The target is a RING-type E3 ubiquitin transferase from Emiliania huxleyi.

Target sequence: PELLEQLQCPLSLDFMKDPVMAASGQTYERAAIEKWLAMGKRTDPMSGQQLEHTDLVPNVLVRSL

Starting nanobody (VHH): QVQLAETGGGLVQPGGARTLSCAASESVASFLAMGWYRQAPGKPRELVAEIFKSGFLNYGDSLKGRFTISRDNAANTVNLQMNNLAPEDTALYYCNAVSFSARDAREYWGQGTQVTVSS

A model of the two together, with the target as the first chain:
């Protein structure tokens, strides 16, 4: 149950097909975090932490699960 | 459809204080984030403050600690307390709310309330 929750995107609440890590270290579904950033936001949407950059890095560990 | 309504704008003397309120048609605690933006004539819109569902707060860089955002669940408002106002704070202030669901991500804006700091 806890592992399954880690496979879900905290924004979309769906299982992640393309998990990516934001500058904050938090992992999201790519499409969900891209929508947040497209609104002009520069903070982590779950924590409010300021993002140092908007680059998204594939989370290969989560993807392999 | 989410409706946001700003109140509290008007004319303020330099050094004065003012509280803006944003009432929402849905629970203010249900949004991922709510916040305030402002736009002065000839300038781009800029972030003033945001409050996240988690309770975390984010402030725009230029405010120097003069502004405070809070959420009032009982009144169903998100409020911006503005202190030590100066002419450069003159702007149209907008309420913003962001909601996310499994299939929908929406950003909502109010109509704005004008704050004018006299010289």
């Amino acid at each position: 149950p806890e592992l399954l929750e880690q496979l879900q995107c905290p924004l979309s609440l769906d299982f992640m097909k393309d998990p990516v890590m934001a500058a904050s270290g938090q992992t999201y579904e790519r499409a969900a975090i891209e929508k947040w950033l497209a609104m002009g936001k520069r903070t982590d949407p779950m924590s409010g932490q300021q993002l140092e950059h908007t680059d998204l890095v594939p989370n290969v560990l989560v993807r392999s699960l | 459809q989410v409706q946001l309504a700003e109140t509290g704008g008007g004319l303020v003397q330099p050094g004065g204080a003012r509280t803006l309120s944003c009432a929402a048609s849905e629970s203010v605690a249900s949004f991922l984030a709510m916040g305030w933006y402002r736009q002065a004539p000839g300038k781009p819109r800029e972030l003033v403050a945001e409050i996240f569902k988690s309770g975390f707060l984010n402030y725009g860089d230029s405010l120097k600690g003069r502004f405070t955002i809070s959420r009032d669940n009982a009144a169903n408002t998100v409020n911006l307390q503005m202190n030590n106002l100066a002419p450069e704070d003159t702007a149209l202030y907008y309420c913003n709310a962001v909601s996310f669901s499994a299939r929908d991500a929406r950003e909502y804006w109010g109509q704005g309330t004008q704050v004018t700091v006299s010289s």

All structures and binding effects here are computed predictions, not measurements.

## Trial 1: N58H/F100L

The predicted verdict on N58H/F100L is a loss against the starting design, the first parent. In that design, CDR2's N58 rests against target T43, and CDR3's F100 covers target L11, A32 and W36. Leucine may cover this hydrophobic patch less well, but the variant has no reliable pose, and either mutation could be responsible.

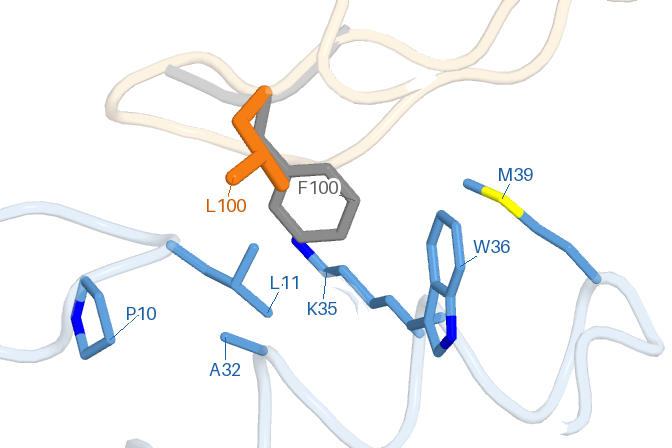
F100L overlaid on the parent's pose (old side chain gray, new orange), with target residues including L11, A32 and W36 in blue. The close-ups each come from a single predicted structure, whose polar contacts are dashed; the description keeps to bonds found in a majority of the models.

## Trial 2: F56I/F100V

Predicted affinity for F56I/F100V is compromised. The parent's F56, in CDR2, lies against target S47 and G48. Both it and F100 become smaller, branched side chains, plausibly giving up contact area, though the modelled complex is too uncertain to confirm that.

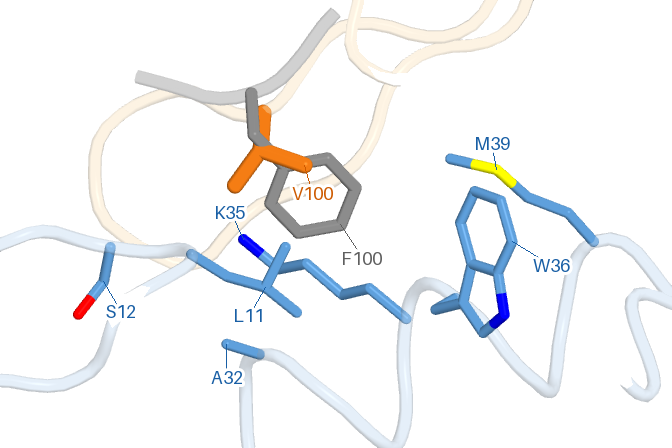
F100V overlaid on the parent's pose, near target L11, A32 and W36.

## Trial 3: S101T/R106N

With S101T/R106N included, the binder is expected to track the parent closely. Before and after, these CDR3 positions only graze the target, 101 at L11 and S12 and 106 at M39. That fits a neutral result, and the parent stays.

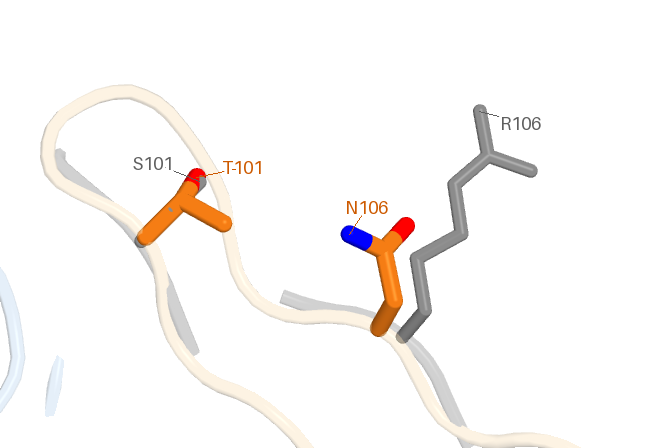
S101T/R106N, with no target residue near enough to draw.

## Trial 4: N96Q/F100V

With N96Q/F100V, predicted binding holds steady, so the pair is not kept. Q96 preserves CDR3's hydrogen bond to target K41. V100 touches target L11 and S12 but gives up A32 and W36, and binder N58 leaves target T43.

Meanwhile, the binder's A102 backbone hydrogen-bonds to target S12, and its R103 meets target K17 and forms a salt bridge with target E29. These gains may offset the missing ring, so F100 is replaceable in at least this setting.

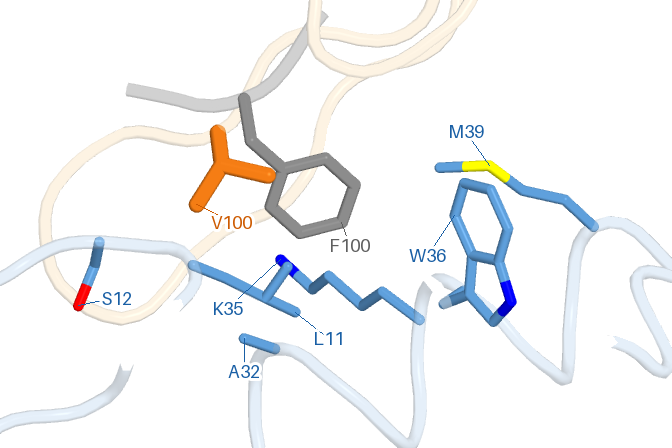
F100V beside target L11, S12, A32 and W36.

## Trial 5: F52R/F100Y

What F52R/F100Y does to modelled binding is reduce it sharply. The parent's F52, in CDR2, sits among target W36, T43, P45 and G48. Arginine would bring a charge into this largely nonpolar spot, while tyrosine adds a hydroxyl at 100. Either could be costly to bury, but there is no trustworthy pose to check.

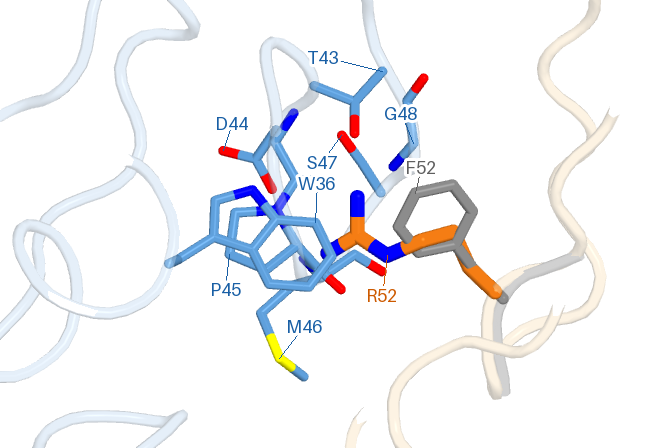
F52R overlaid on the parent's pose, with target W36 and T43 through G48.

## Trial 6: L32I/A33V/S54N

One would expect L32I/A33V/S54N to bind more tightly than the parent. In CDR1, I32 keeps target W36 and P45 while trading L11 for M46, and V33 puts a larger hydrophobic group against W36. In CDR2, S54 only brushes target M46, whereas the longer N54 hydrogen-bonds to the backbone of M46 and S47.

Elsewhere, binder F100 gains target P45, R103 bonds to target E29 and the F15 backbone, and N58 loses target T43. Fuller packing and new polar bonds probably help, though no mutation is isolated. This variant becomes the parent.

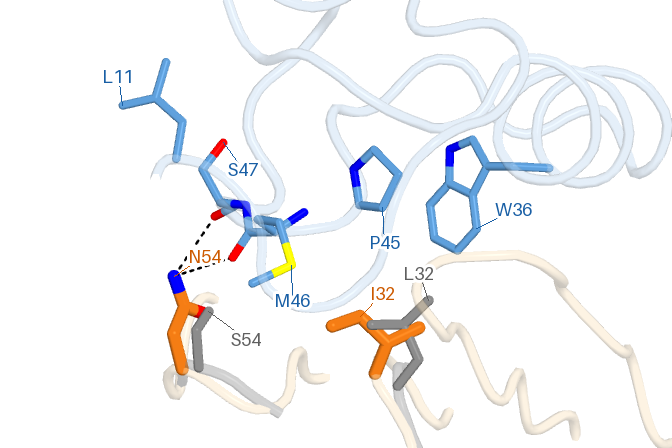
L32I/S54N with target L11, W36, P45, M46 and S47.

## Trial 7: S101T/R106N

On the new parent, the computed verdict on S101T/R106N is a gain. Position 101 skims target A32 and position 106 skims target M39 both before and after, so the contacts don't explain it. The same pair is neutral in trial 3, which suggests that its effect depends on the surrounding sequence. Both mutations carry forward.

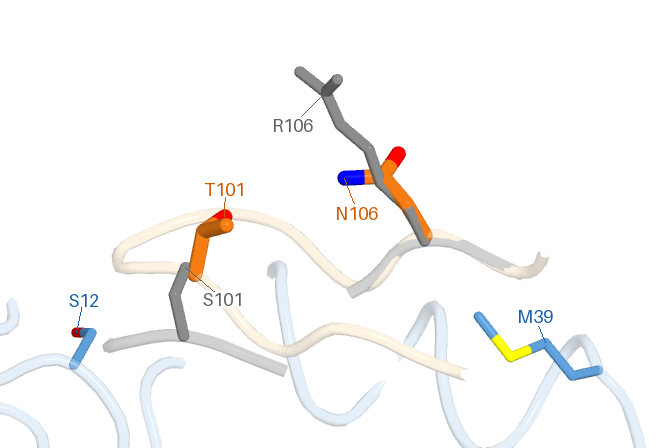
S101T/R106N with target S12 and M39.

## Trial 8: N54G/F100Y/A102L

Modelled affinity for N54G/F100Y/A102L is badly compromised. Glycine removes the side chain that bonds to the target backbone at M46 and S47. Y100 hydrogen-bonds to the backbone of target A32 and W36 and touches L11, but gives up packing against Y28, I33, W36 and P45. L102 sets a nonpolar group against the target's acidic D14. The new bonds apparently cannot repay the combined cost.

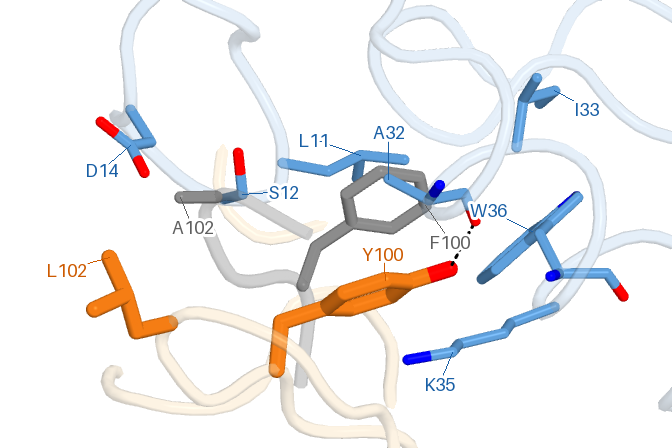
F100Y/A102L with target residues including L11, D14, A32 and W36.

## Trial 9: F52L/E107A

Carrying F52L/E107A, the binder is predicted to fall far short of the parent. L52 only skirts the target loop, losing the ring's fit against W36, T43, P45 and G48. In CDR3, A107 still touches target M39 but lacks glutamate's charge, and N96 loses its bond to target K41. Hydrophobicity alone may be insufficient at 52, although E107A could share the blame.

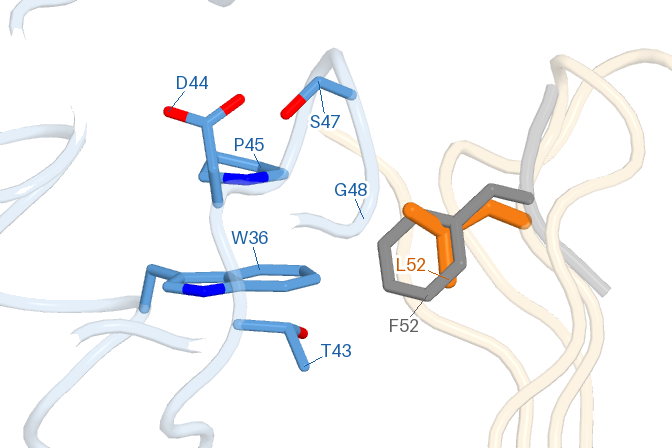
F52L with target residues including W36, P45 and G48.

## Trial 10: F52D/E107H

With F52D/E107H, predicted binding weakens greatly. A short, charged side chain replaces the ring beside target W36 and P45, and histidine replaces the glutamate lying on target M39. Burying aspartate is usually expensive, but without a dependable pose this remains an inference.

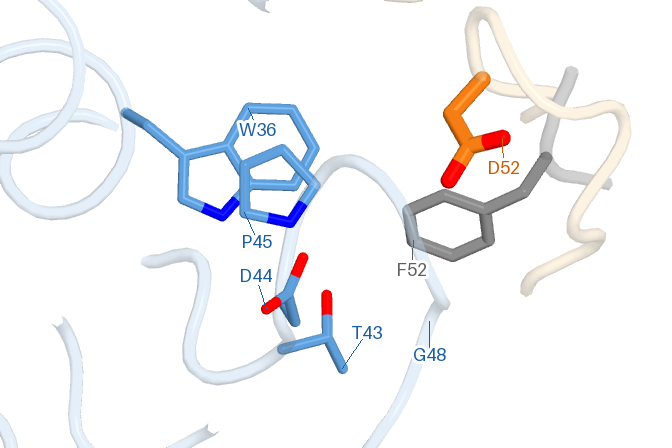
F52D with target W36, T43, D44, P45 and G48.

## Trial 11: I32L/F56V/D104G

The computed effect of I32L/F56V/D104G is a large drop in binding. L32, the starting residue, retains target W36 and P45 and adds L11. V56 reaches only target G48, where phenylalanine spans S47 through Q49. In CDR3, G104 loses aspartate's packing and salt bridge with target K35. Those two trimmed side chains look the likelier causes, despite a new hydrogen bond from binder N58 to target Q50.

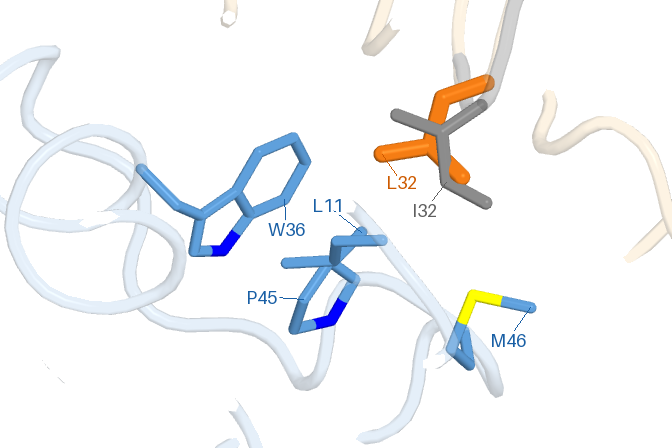
I32L with target L11, W36, P45 and M46.

## Trial 12: V33T/R103K

V33T/R103K is expected to bind more weakly than the parent. Threonine is shaped like valine but swaps a methyl for a hydroxyl, and it hardly reaches target W36. K103 lacks arginine's contact with target K17, removing both packing and a close pairing of positive charges. Binder F56 and N96 also lose target Q49 and K41, respectively. Poorer nonpolar contact with W36 is a plausible contributor.

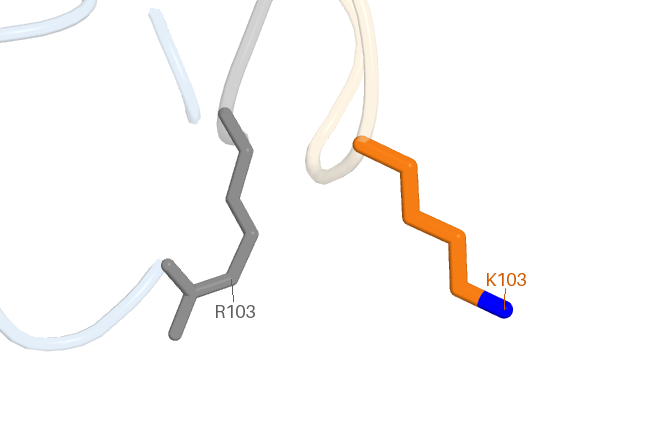
R103K, with the parent overlaid on the new pose and no target residue near enough to draw.

## Trial 13: A102R/A105G

For A102R/A105G, the predicted verdict is a gain. Both CDR3 alanines make only glancing contact, 102 with target E29 and 105 with the target helix around W36, and neither replacement holds a steady contact.

The benefit may come from the loop settling differently. Binder F100 gains target S12 and K35, T101 gains target S12, and R103 no longer crowds the like-charged target K17. Against that, F100 loses target P45 and N96 its bond to target K41. This variant becomes the parent.

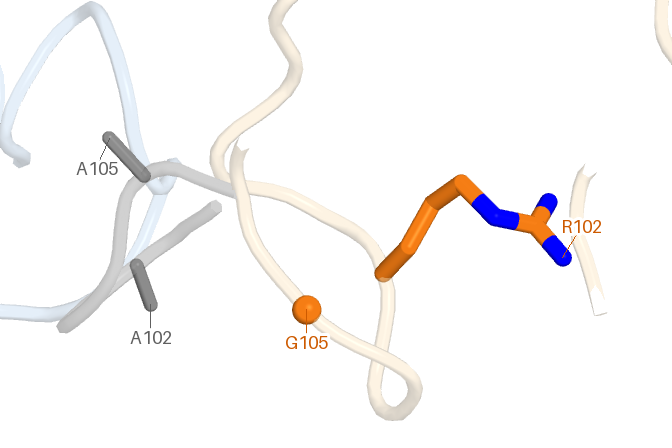
A102R/A105G, with the earlier binder overlaid on the new pose and no target residue near enough to draw.

## Trial 14: N96I/F100H/E107D

Predicted affinity for N96I/F100H/E107D is severely compromised. The parent's F100 now spans target L11, S12, A32, K35 and W36, a surface that may suit the more polar histidine poorly. I96 also removes a polar group near target K41, and D107 shortens the side chain on target M39. No credible pose emerges to distinguish these effects.

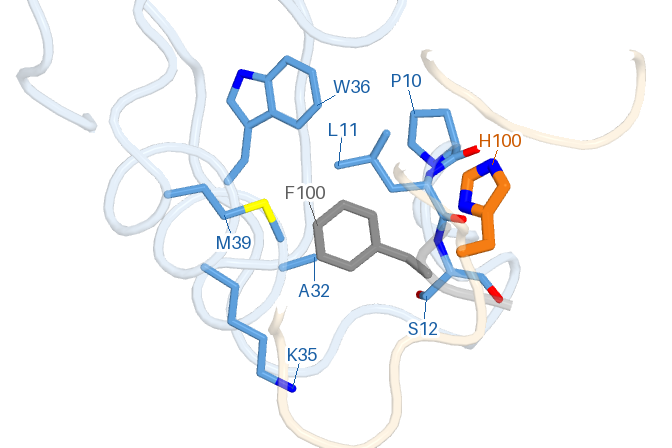
F100H overlaid on the parent's pose, near target L11, S12, A32, K35 and W36.

## Trial 15: N54D/N96D/N106L

With N54D/N96D/N106L in place, the binder is expected to underperform the parent by a wide margin. D54 loses the backbone bonds to target M46 and S47, probably because aspartate lacks asparagine's hydrogen-bond donor. D96 stays marginal to target K41 despite its complementary charge. L106 exchanges the parent's hydrogen bond to target K35 for contact with M39, and binder I32 slips off target W36.

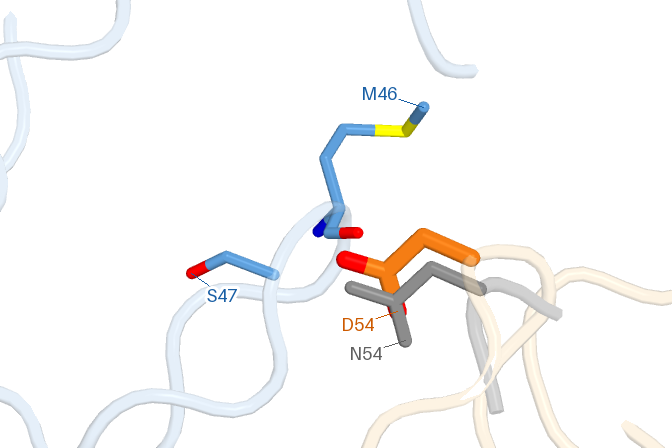
N54D with target M46 and S47.

## Trial 16: F52S/N58I/N106K

With F52S/N58I/N106K, modelled binding falls steeply. The small, polar S52 keeps none of the ring's contacts with target W36, P45 and G48. K106 loses the hydrogen bond to target K35, itself a lysine. I58 does settle against target T43, and binder R103 forms a salt bridge with target E29, but such gains seem too small to compensate.

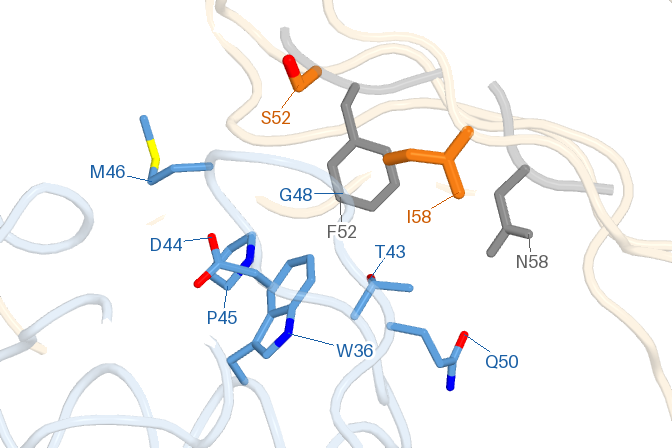
F52S/N58I with target residues including W36, T43, P45 and G48.

## Trial 17: I32H/V33S/F52S

What I32H/V33S/F52S does to predicted binding is cut it drastically. H32 keeps target L11 but loses W36 and P45, S33 still touches target W36, and S52 has no stable partner. Binder N54 also loses its bond to target S47. Making all three positions more polar probably dismantles the hydrophobic center of the interface, and the parent stays.

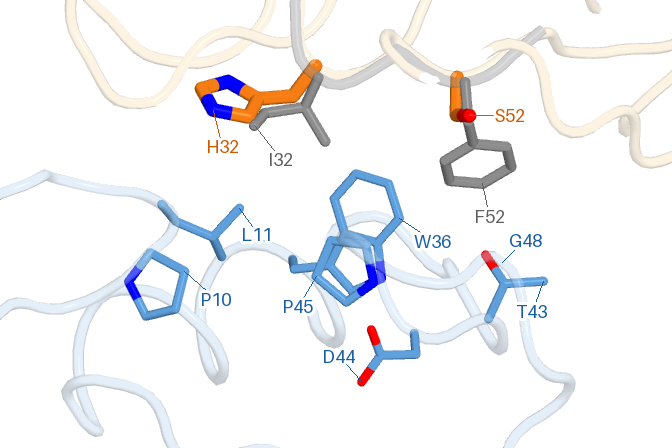
I32H/F52S with target residues including L11, W36, P45 and G48.

## The final design and what the predictions favor

The best design is the trial 13 variant, carrying L32I/A33V/S54N/S101T/A102R/A105G/R106N. It is predicted to bind far better than the start, with a confidently modelled interface.

Final sequence: QVQLAETGGGLVQPGGARTLSCAASESVASFIVMGWYRQAPGKPRELVAEIFKNGFLNYGDSLKGRFTISRDNAANTVNLQMNNLAPEDTALYYCNAVSFTRRDGNEYWGQGTQVTVSS

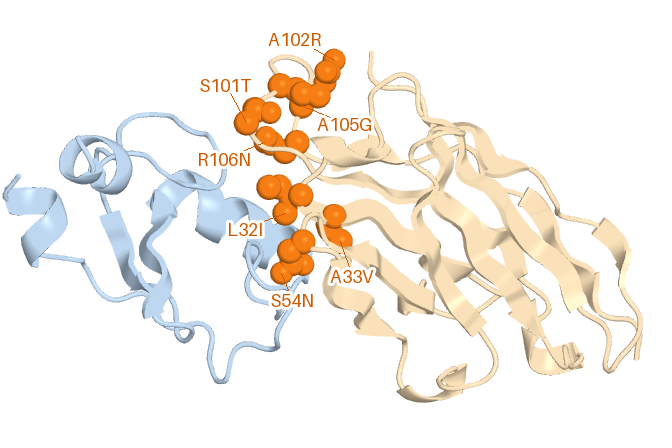
The final complex, with the target pale blue, the binder pale orange and side chains that differ from the start as orange spheres.

The predictions favor a hydrophobic cluster around target W36 and nearby L11 and P45, supplied by binder I32, V33, F52, V98 and F100. Phenylalanine is the safest choice at 52, where every replacement fares far worse, though always alongside other mutations. It is also favored at 56, against target G48 and Q49, and at 100, although valine there breaks even in one combination.

Around that cluster, the models favor well-matched polar groups. Binder N54 offers an amide to the target backbone at M46 and S47, and N106 offers one to target K35. The framework's Y37 and E50, never mutated here, hold target K41 through a hydrogen bond and a salt bridge. At the edges, binder T101 rests on target S12 and L13, and E107 on target M39, while R102 and G105 seem to help indirectly as a pair.

The predictions argue against putting charged or small polar residues into the hydrophobic cluster, shrinking the rings at 52 and 56, and removing the hydrogen-bond donor at 54.